The target was the hydrogenase maturation factor HypA from a Clostridiales bacterium, a protein that helps deliver nickel to hydrogenases. The starting design was an antibody Fv, a VH paired with a VL. Both the structures and the binding outcomes described here are computed estimates, and none has been measured. Residues are numbered sequentially along each chain as shown.

Target sequence: MHEASLANRFVQATLEEAAACGAGRVRAAGARIGELHGVIDRHLAGFYEAMTRGTIAEGARLVIERVAATSVCPECGSLVRGRPHFRRCPECGRAGLETVTGLEMELAWIEVE

Starting design: VH: QVQLQQSGPGLVKPSGTLSLTCAVSGASSIKGYFWSWVRQSPGRGLEWIGGIVYNGFTLYSPSLKSRVTMSVDQPKNQFSLHLTSVTAADTAVYYCARDDLGLDYWGQGTLVTVSS VL: DIQLTQSPSSLSVSVGDRVTITCRASQAIGYALAWYQQKPGKAPKLLLYAASILQSGVPSRFSGSGSGTDFTLTISSLQPEDFATYYCQHLDMFGFFGGGTKVEIK

Predicted complex (target, then binder):
Amino acid sequence: MHEASLANRFVQATLEEAAACGAGRVRAAGARIGELHGVIDRHLAGFYEAMTRGTIAEGARLVIERVAATSVCPECGSLVRGRPHFRRCPECGRAGLETVTGLEMELAWIEVE
Amino acid sequence: QVQLQQSGPGLVKPSGTLSLTCAVSGASSIKGYFWSWVRQSPGRGLEWIGGIVYNGFTLYSPSLKSRVTMSVDQPKNQFSLHLTSVTAADTAVYYCARDDLGLDYWGQGTLVTVSS
Amino acid sequence: DIQLTQSPSSLSVSVGDRVTITCRASQAIGYALAWYQQKPGKAPKLLLYAASILQSGVPSRFSGSGSGTDFTLTISSLQPEDFATYYCQHLDMFGFFGGGTKVEIK
């Protein structure tokens, strides 16, 4: 299950970061998630909420920052929005754009008490 | 490199319990992933059964939820499937798999036959 | 529950052919779809996730497209090792699979 595996990774990262700073409770965590992964935000947040029960992160909000996909043309260096498989460079017409953003999966911050 | 090695009996009597274990090697921990069981039969094709994370959180297929349980043994880096009240319809090849951005590593498969 | 319908159920093709396989979801699923290849006696192998993103080590002749309800897997020039059965999977909560498409030698 894609969202459940991601939620578990964010819960582990949350608890590890909280332990590193000596926190007794986590109120929220921020996740940066690229749009190319196809994650449904409410499913990810639901799993996060369920998996934090009984931990110092119980009840913490998962704040999801969706990162838009962008690509670069290897010929001319132009940046292009969207999935690289379906777009040609608007400057030179070459297919085969290389992904720059849209594959992010990182815990960006936690908010503790 | 991650490797998944399955073990468990290949023959189970009707009304009995199917029990399989998957050992994870090549990684330092089973944390960070969802660990799934999938089965395959001629009549049903591929069917996701459910999965578990290291801390005991489980998610089960609605059609099997009443008969399935899963567990993790963190020290042994293993996870297990138990399916109760089996019938001939549960005869299938059972796979364990790591669920990351899809099911990217699979066990070798175990044919489990439900027969008298 | 979301149903995935693959078509065709089988096809006979030659080495070098362009092969297109479709997967249709009963409801919109965004990009939440994976494709797998399975050879007889072996576990499935992940080819693509998020509809179009190639798994590491998968040849570039494989590509995926689509979003919402209609998805395709394309093999641009079929190789001898590509004769196999292909499955789509919904990457949502319960991970439902399509019924498979068998690609066999003509």
């Amino acid at each position: 299950m894609h969202e459940a595996s991601l939620a578990n990774r964010f819960v582990q990262a949350t608890l590890e970061e909280a332990a590193a700073c000596g926190a007794g409770r986590v109120r929220a965590a921020g996740a940066r998630i690229g749009e190319l992964h196809g994650v449904i935000d409410r499913h990810l947040a639901g799993f996060y909420e369920a998996m934090t029960r009984g931990t110092i992160a119980e009840g913490a909000r998962l704040v999801i920052e969706r990162v838009a996909a962008t690509s670069v043309c290897p010929e001319c260096g132009s940046l292009v929005r969207g999935r690289p498989h379906f777009r040609r460079c608007p400057e030179c017409g070459r297919a085969g754009l290389e992904t720059v953003t849209g594959l992010e999966m990182e815990l960006a911050w936690i908010e503790v008490e | 490199q991650v490797q998944l090695q399955q073990s468990g009996p290949g023959l189970v009597k009707p009304s009995g319990t199917l029990s399989l274990t998957c050992a994870v090697s090549g990684a330092s921990s089973i944390k960070g992933y969802f660990w799934s069981w999938v089965r395959q039969s001629p009549g049903r094709g591929l069917e996701w059964i459910g999965g578990i994370v290291y801390n005991g959180f489980t998610l089960y297929s609605p059609s099997l939820k009443s008969r399935v349980t899963m567990s993790v043994d963190q020290p042994k880096n293993q996870f297990s499937l138990h399916l109760t009240s089996v019938t001939a319809a549960d005869t299938a090849v059972y796979y364990c798999a790591r669920d990351d951005l899809g099911l990217d590593y699979w066990g070798q498969g175990t044919l489990v036959t439900v027969s008298s | 529950d979301i149903q995935l319908t693959q078509s065709p159920s089988s096809l006979s093709v030659s080495v070098g052919d362009r092969v297109t396989i479709t997967c249709r979801a009963s409801q919109a699923i965004g990009y939440a779809l994976a494709w797998y290849q399975q050879k007889p006696g072996k576990a499935p192998k992940l080819l693509l996730y998020a509809a179009s993103i190639l798994q590491s080590g998968v040849p570039s002749r494989f590509s995926g497209s689509g979003s919402g309800t209609d998805f395709t897997l394309t093999i641009s020039s079929l190789q001898p090792e590509d004769f196999a059965t292909y499955y789509c999977q919904h990457l949502d909560m319960f991970g439902f699979f399509g019924g498979g498409t068998k690609v066999e030698i003509k």

The modelled Fv sat across the target's N-terminus and two helical stretches. From VH, Phe34 in CDR-H1 covered the target's Met1, Ala4 and Ser5, while Phe57 and Leu59 in CDR-H2 lay against the target's Phe47. In CDR-H3, Asp100 formed a salt bridge with the target's Arg9. VL covered the other side, with Tyr31 on the target's Arg83 and Ile53 on its Leu36. This design was the first reference. Each step below was compared with the reference of the moment, which was replaced only when a variant was predicted to do better.

The first step paired two VL mutations, Tyr31Trp in CDR-L1 and Tyr49Ala in the framework. The double variant's affinity for the target was estimated to be lower than the reference's, so it was dropped. Tyr31 had rested on the target's Arg83, and Tyr49 had made only slight contact with His37 and Leu103. Neither replacement could be placed reliably in the model. Alanine gives up an aromatic ring, which may have contributed, but the pair cannot be separated.

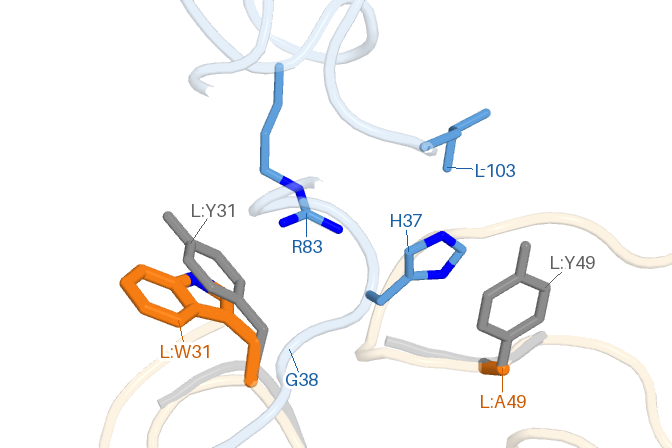
VL Tyr31Trp and Tyr49Ala near the target's His37, Gly38, Arg83 and Leu103, with the old side chains in gray, the new ones in orange and the target in blue. These views use one predicted model apiece and draw its polar contacts as dashes; a bond that most other predictions lack is treated as absent in the text.

The second step was VH Leu101Gln, in CDR-H3. Carrying it, the binder was predicted to form a weaker interaction than the reference, which stayed in place. Leu101 had packed against the target's His2, His37 and Met105, whereas Gln101 had no dependable position. A likely reason is that a polar side chain is a poor substitute for leucine in a largely nonpolar contact.

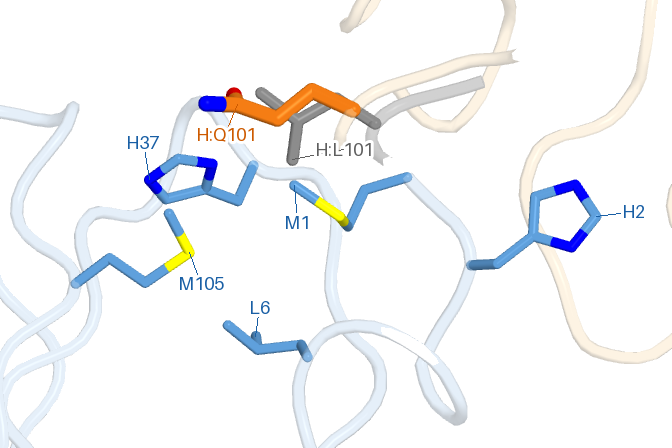
VH Leu101Gln beside the target's Met1, His2, Leu6, His37 and Met105.

The third step combined VH Lys31Arg in CDR-H1 with VH Phe57Asn in CDR-H2. Together they were predicted to reduce affinity, and the reference was kept. Lys31 had only grazed the target's Asn8 and Gln12, while Phe57 had packed on Phe47, Ala50 and Met51. Neither new side chain was placed with confidence. Losing a large aromatic from a nonpolar patch probably hurt more than exchanging one positive charge for another, though the two were not tested apart.

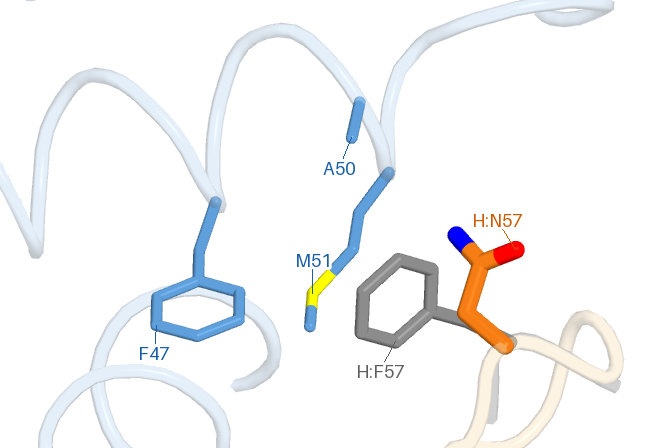
VH Phe57Asn facing the target's Phe47, Ala50 and Met51.

Next came VL Asp92Phe, in CDR-L3. In the modelled complex this variant bound more favorably than the reference, and it became the new one. Asp92 had hydrogen-bonded to the target's His43 but lay near Glu3, which is also negative. Phe92 packed instead on Ile40 and His43, while VH Trp48 lost its packing on Met1. Removing the like charge and adding a nonpolar ring plausibly outweighed the lost hydrogen bond.

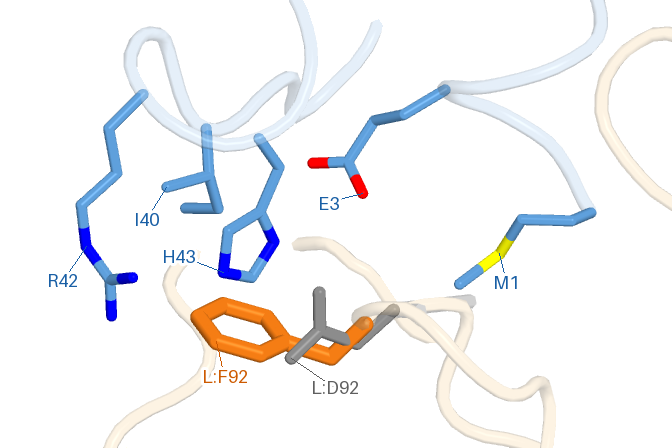
VL Asp92Phe near the target's Met1, Glu3, Ile40, Arg42 and His43.

At the neighboring CDR-L3 position, the fifth step tried VL Met93Trp. Judged against the reference, it conferred no predicted change in binding and was not carried forward. Met93 had packed on the target's His43 and Phe47, and Trp93 packed on the same two. Both side chains are large and nonpolar, which fits the similar result.

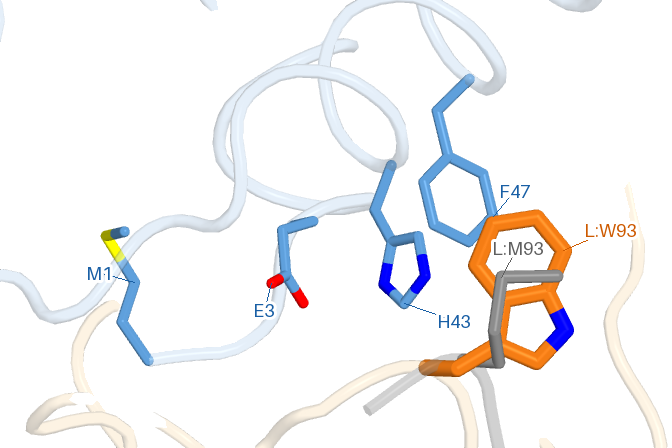
VL Met93Trp over the target's Met1, Glu3, His43 and Phe47.

The sixth step joined two VH mutations, Tyr54His in CDR-H2 and Asp100Ser in CDR-H3. Applied together, they yielded a binder predicted to be equivalent to the reference, which stayed. Tyr54 had packed on and hydrogen-bonded to the target's Gln12; His54 kept only the packing. Asp100 had a salt bridge with Arg9, while Ser100 made just light contact with His2, Ser5 and Arg9. The contacts do not explain why these losses cost so little.

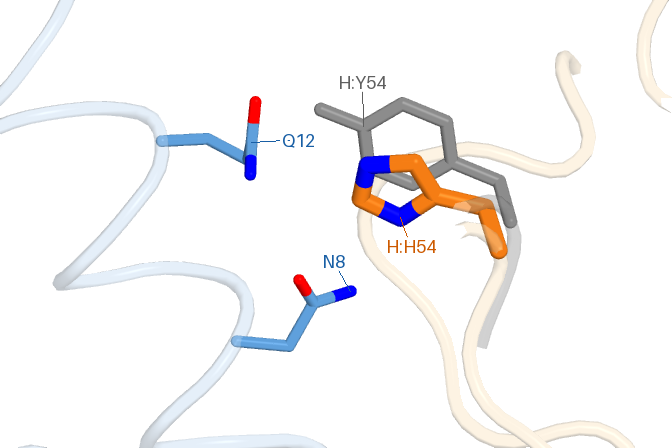
VH Tyr54His beside the target's Asn8 and Gln12.

VH Ser36Thr, in CDR-H1, followed. Its affinity was estimated to be close to that of the reference, which was retained. Ser36 had only brushed the target's Met1, and Thr36 had no lasting contact. Elsewhere, VL Ala50 and Ser52 lost their hydrogen bonds to Arg83. The mutation is small and sits at the edge of the interface, in keeping with the small effect.

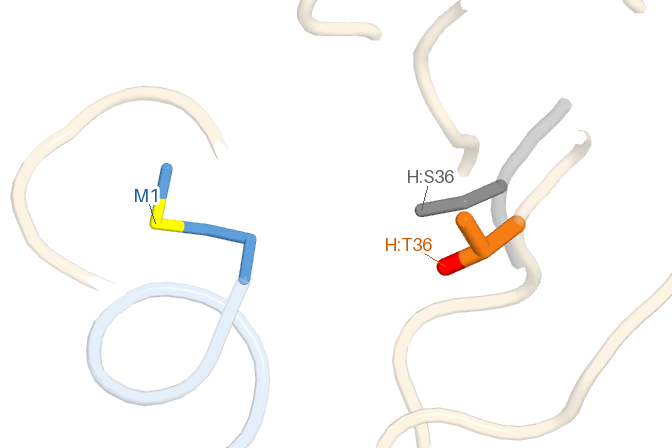
VH Ser36Thr close to the target's Met1.

The eighth step was VH Gly32Leu, also in CDR-H1. With it, the binder was predicted to form a stronger interaction than the reference, and the mutation was carried forward. Gly32 had lightly touched the target's Ser5, Asn8 and Arg9. Leu32 packed on Gln12, and its backbone hydrogen-bonded to Asn8, although VH Tyr54 lost its hydrogen bond to Gln12. The gain may come from having a side chain to cover the helix where glycine has none.

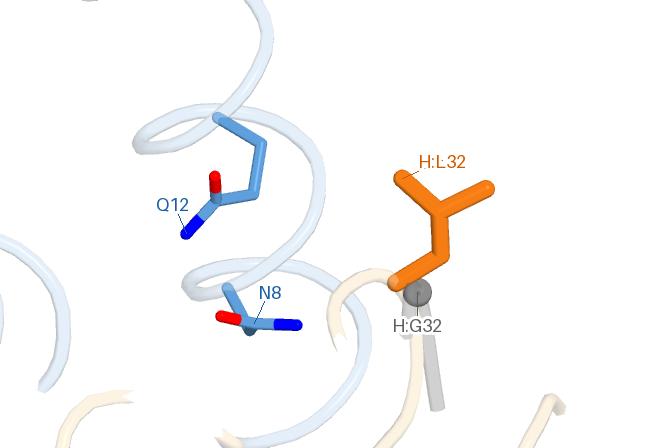
VH Gly32Leu against the target's Asn8 and Gln12.

The ninth step changed two CDR-H2 residues in VH, Phe57Glu and Leu59Phe. The pair was predicted to reduce affinity by a large margin and was rejected. Phe57 had packed on the target's Phe47 and Met51, and Leu59 on Met1 and Phe47. Neither replacement had a trustworthy placement. Putting a negative charge against a nonpolar patch is the likelier cause, but the share due to Leu59Phe is unknown.

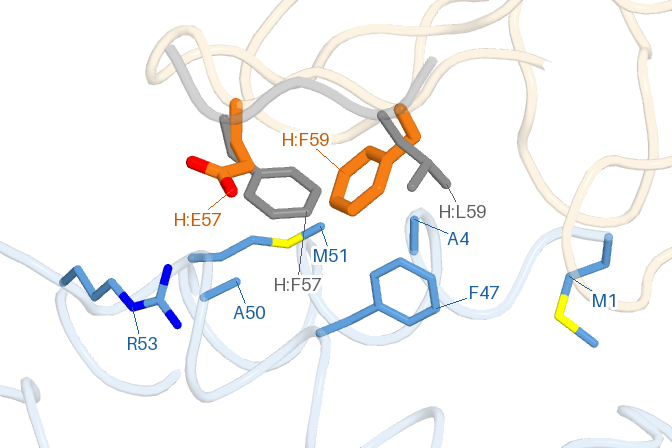
VH Phe57Glu and Leu59Phe near the target's Met1, Ala4, Phe47, Ala50, Met51 and Arg53.

VH Asp99Asn, in CDR-H3, was the tenth step. In the modelled complex it bound as favorably as the reference, which did not change. Asp99 had packed on the target's Met1, hydrogen-bonded to that residue's backbone, and used its own backbone to bond to Ser5. Asn99 kept the packing and the Ser5 bond but not the bond to Met1, while VL Leu91 gained a backbone-to-backbone bond with Met1. The two side chains are similar in size, which may be why the swap was tolerated.

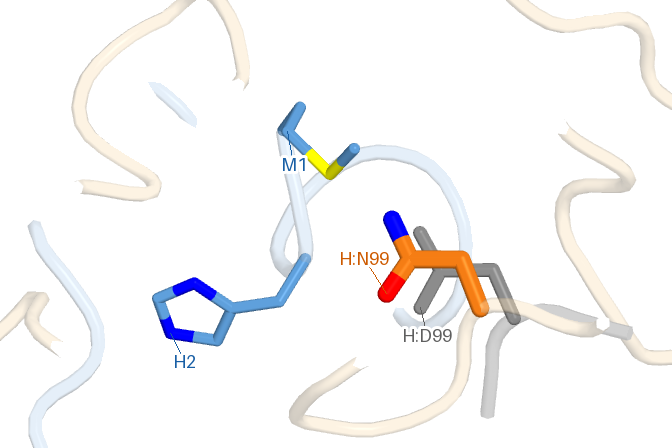
VH Asp99Asn beside the target's Met1 and His2.

The eleventh step combined VH Tyr54Glu with VL Met93Trp. Judged against the reference, the pair conferred improved predicted binding and became the new reference. Tyr54 no longer had a steady contact in the previous model, whereas Glu54 hydrogen-bonded to the target's Asn8. Trp93 again packed on His43 and Phe47 and added a backbone-to-backbone bond with Met1. The backbone bond to Asn8 passed from VH Lys31 to VH Tyr33. Met93Trp alone had been neutral on an earlier reference, so Glu54 may matter, but neither mutation was isolated here.

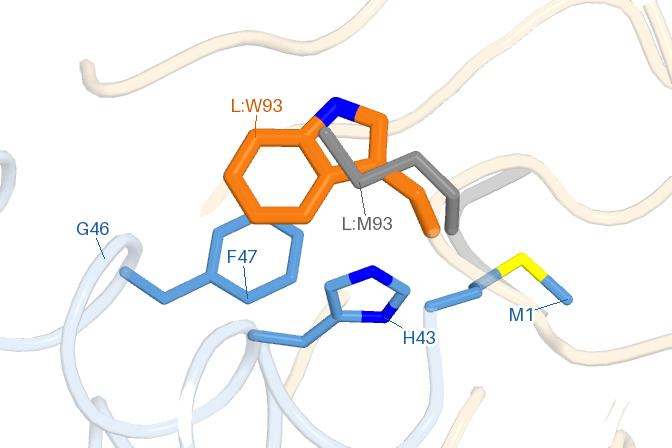
VL Met93Trp near the target's Met1, His43, Gly46 and Phe47.

VH Asp99Asn was then repeated on the new reference. It yielded a binder predicted to be equivalent, and Asp99 stayed. This time Asn99 was the one hydrogen-bonding to the backbone of the target's Met1, while both residues packed on Met1 and bonded to Ser5 through their own backbone. Since that extra bond came and went without a shift in predicted binding, it probably contributes little.

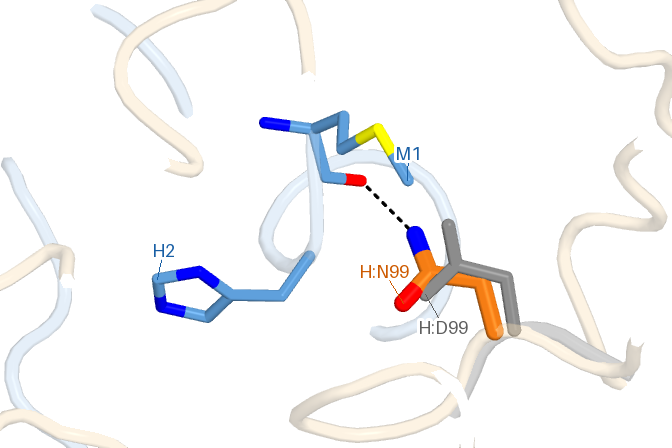
VH Asp99Asn on the later design, beside the target's Met1 and His2.

The thirteenth step tested VL Tyr31Trp on its own. The variant's affinity was estimated to be far lower than the reference's, and it was dropped. Tyr31 had packed on the target's Arg83. Trp31 reached more of the target, packing on Glu35, Leu36, Gly38 and Arg83 and hydrogen-bonding to the backbone of Glu35 and Leu36. Meanwhile VH Leu103 lost its packing on Met1, VL Ala50 its packing on His37, and VL Trp93 its bond with Met1. The bulkier ring may have gained local contacts at the expense of others.

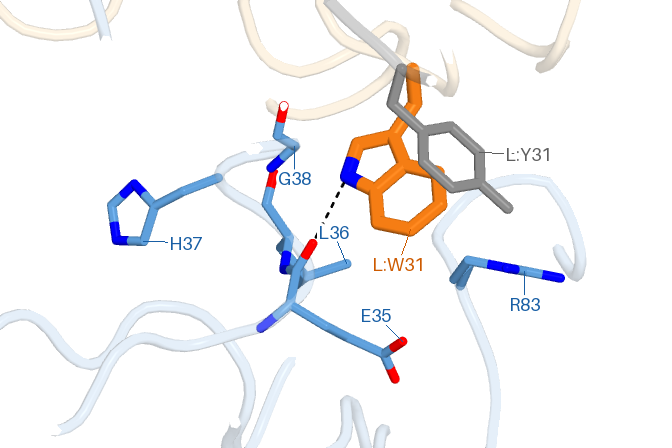
VL Tyr31Trp among the target's Glu35, Leu36, His37, Gly38 and Arg83.

VH Leu32Gly came next, returning that position to its original residue. Carrying it, the binder was predicted to interact more weakly than the reference, so Leu32 stayed. Leu32 had packed on the target's Arg9 and Gln12, which Gly32 only skimmed. VH Glu54 gained a hydrogen bond to Gln12 and VH Asn55 one to the backbone of Met51, but VH Leu103 and VL Trp93 lost contacts with Met1. The result mirrors the eighth step and again suggests that the leucine side chain is useful.

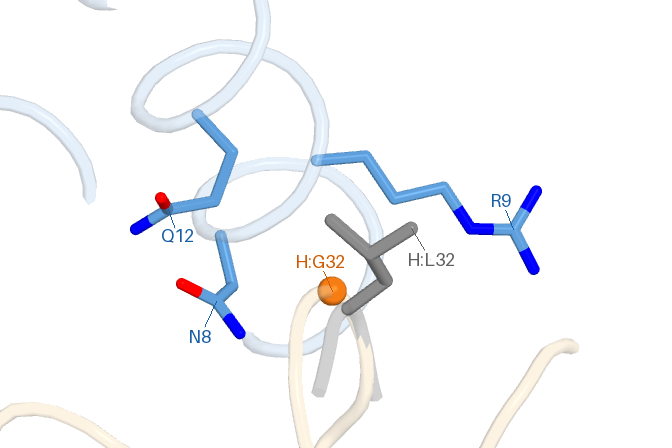
VH Leu32Gly near the target's Asn8, Arg9 and Gln12.

The fifteenth step was VL Tyr31Phe. It was predicted to reduce affinity, and the reference held. Both residues packed on the target's Arg83, and the mutation removes only a hydroxyl group. That group may matter, but the listed contacts do not show how.

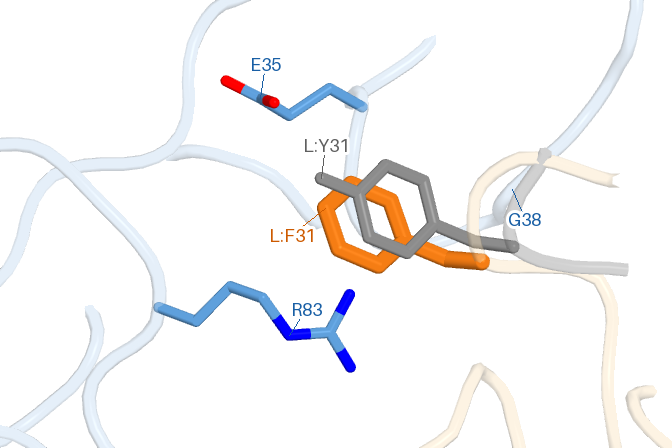
VL Tyr31Phe beside the target's Glu35, Gly38 and Arg83.

The sixteenth step was VL Ala32Ser, in CDR-L1. In the modelled complex it bound more favorably than the reference and was carried forward. Ala32 had lightly touched the target's Gly38 and Ile40; Ser32 did the same and also came near His2 and Glu3. Elsewhere, VH Asn55 gained a hydrogen bond to the backbone of Met51, and VH Asp99 gained packing on His2. The small polar side chain evidently fits, but its own slight contacts do not account for the gain.

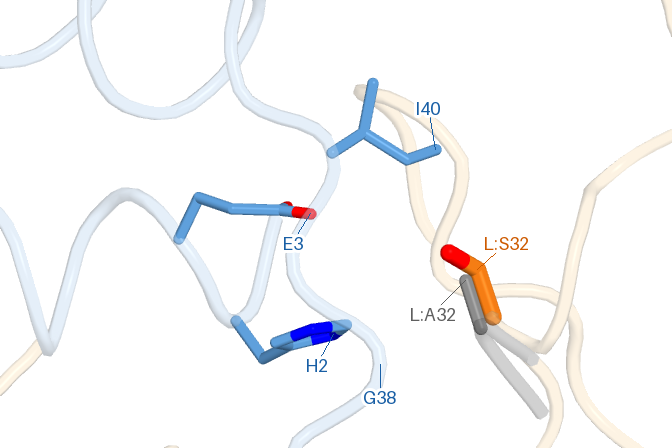
VL Ala32Ser near the target's His2, Glu3, Gly38 and Ile40.

That variant was the overall best, predicted to bind far better than the starting design. It carried VH Gly32Leu and Tyr54Glu with VL Ala32Ser, Asp92Phe and Met93Trp.

Best design: VH: QVQLQQSGPGLVKPSGTLSLTCAVSGASSIKLYFWSWVRQSPGRGLEWIGGIVENGFTLYSPSLKSRVTMSVDQPKNQFSLHLTSVTAADTAVYYCARDDLGLDYWGQGTLVTVSS VL: DIQLTQSPSSLSVSVGDRVTITCRASQAIGYSLAWYQQKPGKAPKLLLYAASILQSGVPSRFSGSGSGTDFTLTISSLQPEDFATYYCQHLFWFGFFGGGTKVEIK

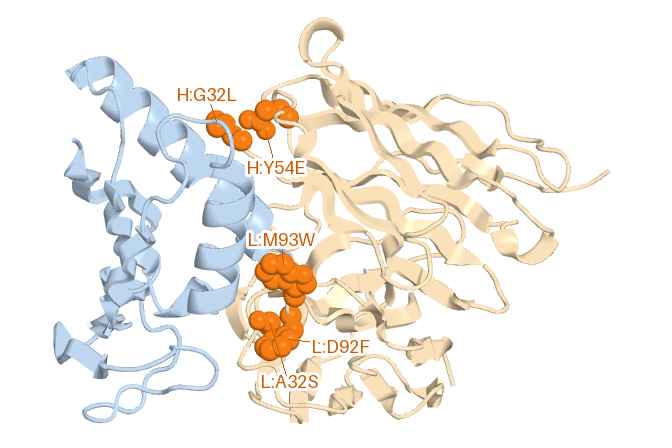
The whole complex, with the target in pale blue, the binder in pale orange and the side chains that differ from the starting design as orange spheres.

Taken together, the predictions favor a binder that keeps nonpolar side chains over the target's N-terminus and helices. VH Leu101 suits the area around His2, Leu6 and Met105, and glutamine there was unfavorable. VH Phe57 appears to want a large aromatic side chain against Phe47, Ala50 and Met51: asparagine and glutamate both came with losses, though always alongside a second mutation. VH position 32 favors leucine over glycine, in both directions tested, beside Arg9 and Gln12.

In VL, position 92 favors phenylalanine over aspartate, which is best kept away from Glu3. Position 31 favors tyrosine against Arg83, since neither a larger ring nor the loss of the hydroxyl was tolerated. Serine is preferred to alanine at position 32, for reasons that remain unclear. Tryptophan at VL 93 and glutamate at VH 54 are supported as a pair, not individually. VH 99 accepts either aspartate or asparagine, and the salt bridge from VH Asp100 to Arg9 looks less essential than it might seem, although its loss was tested only together with Tyr54His. The main things to avoid are polar or charged replacements in the nonpolar patches, and extra bulk at VL 31 that gains nearby contacts while others are lost.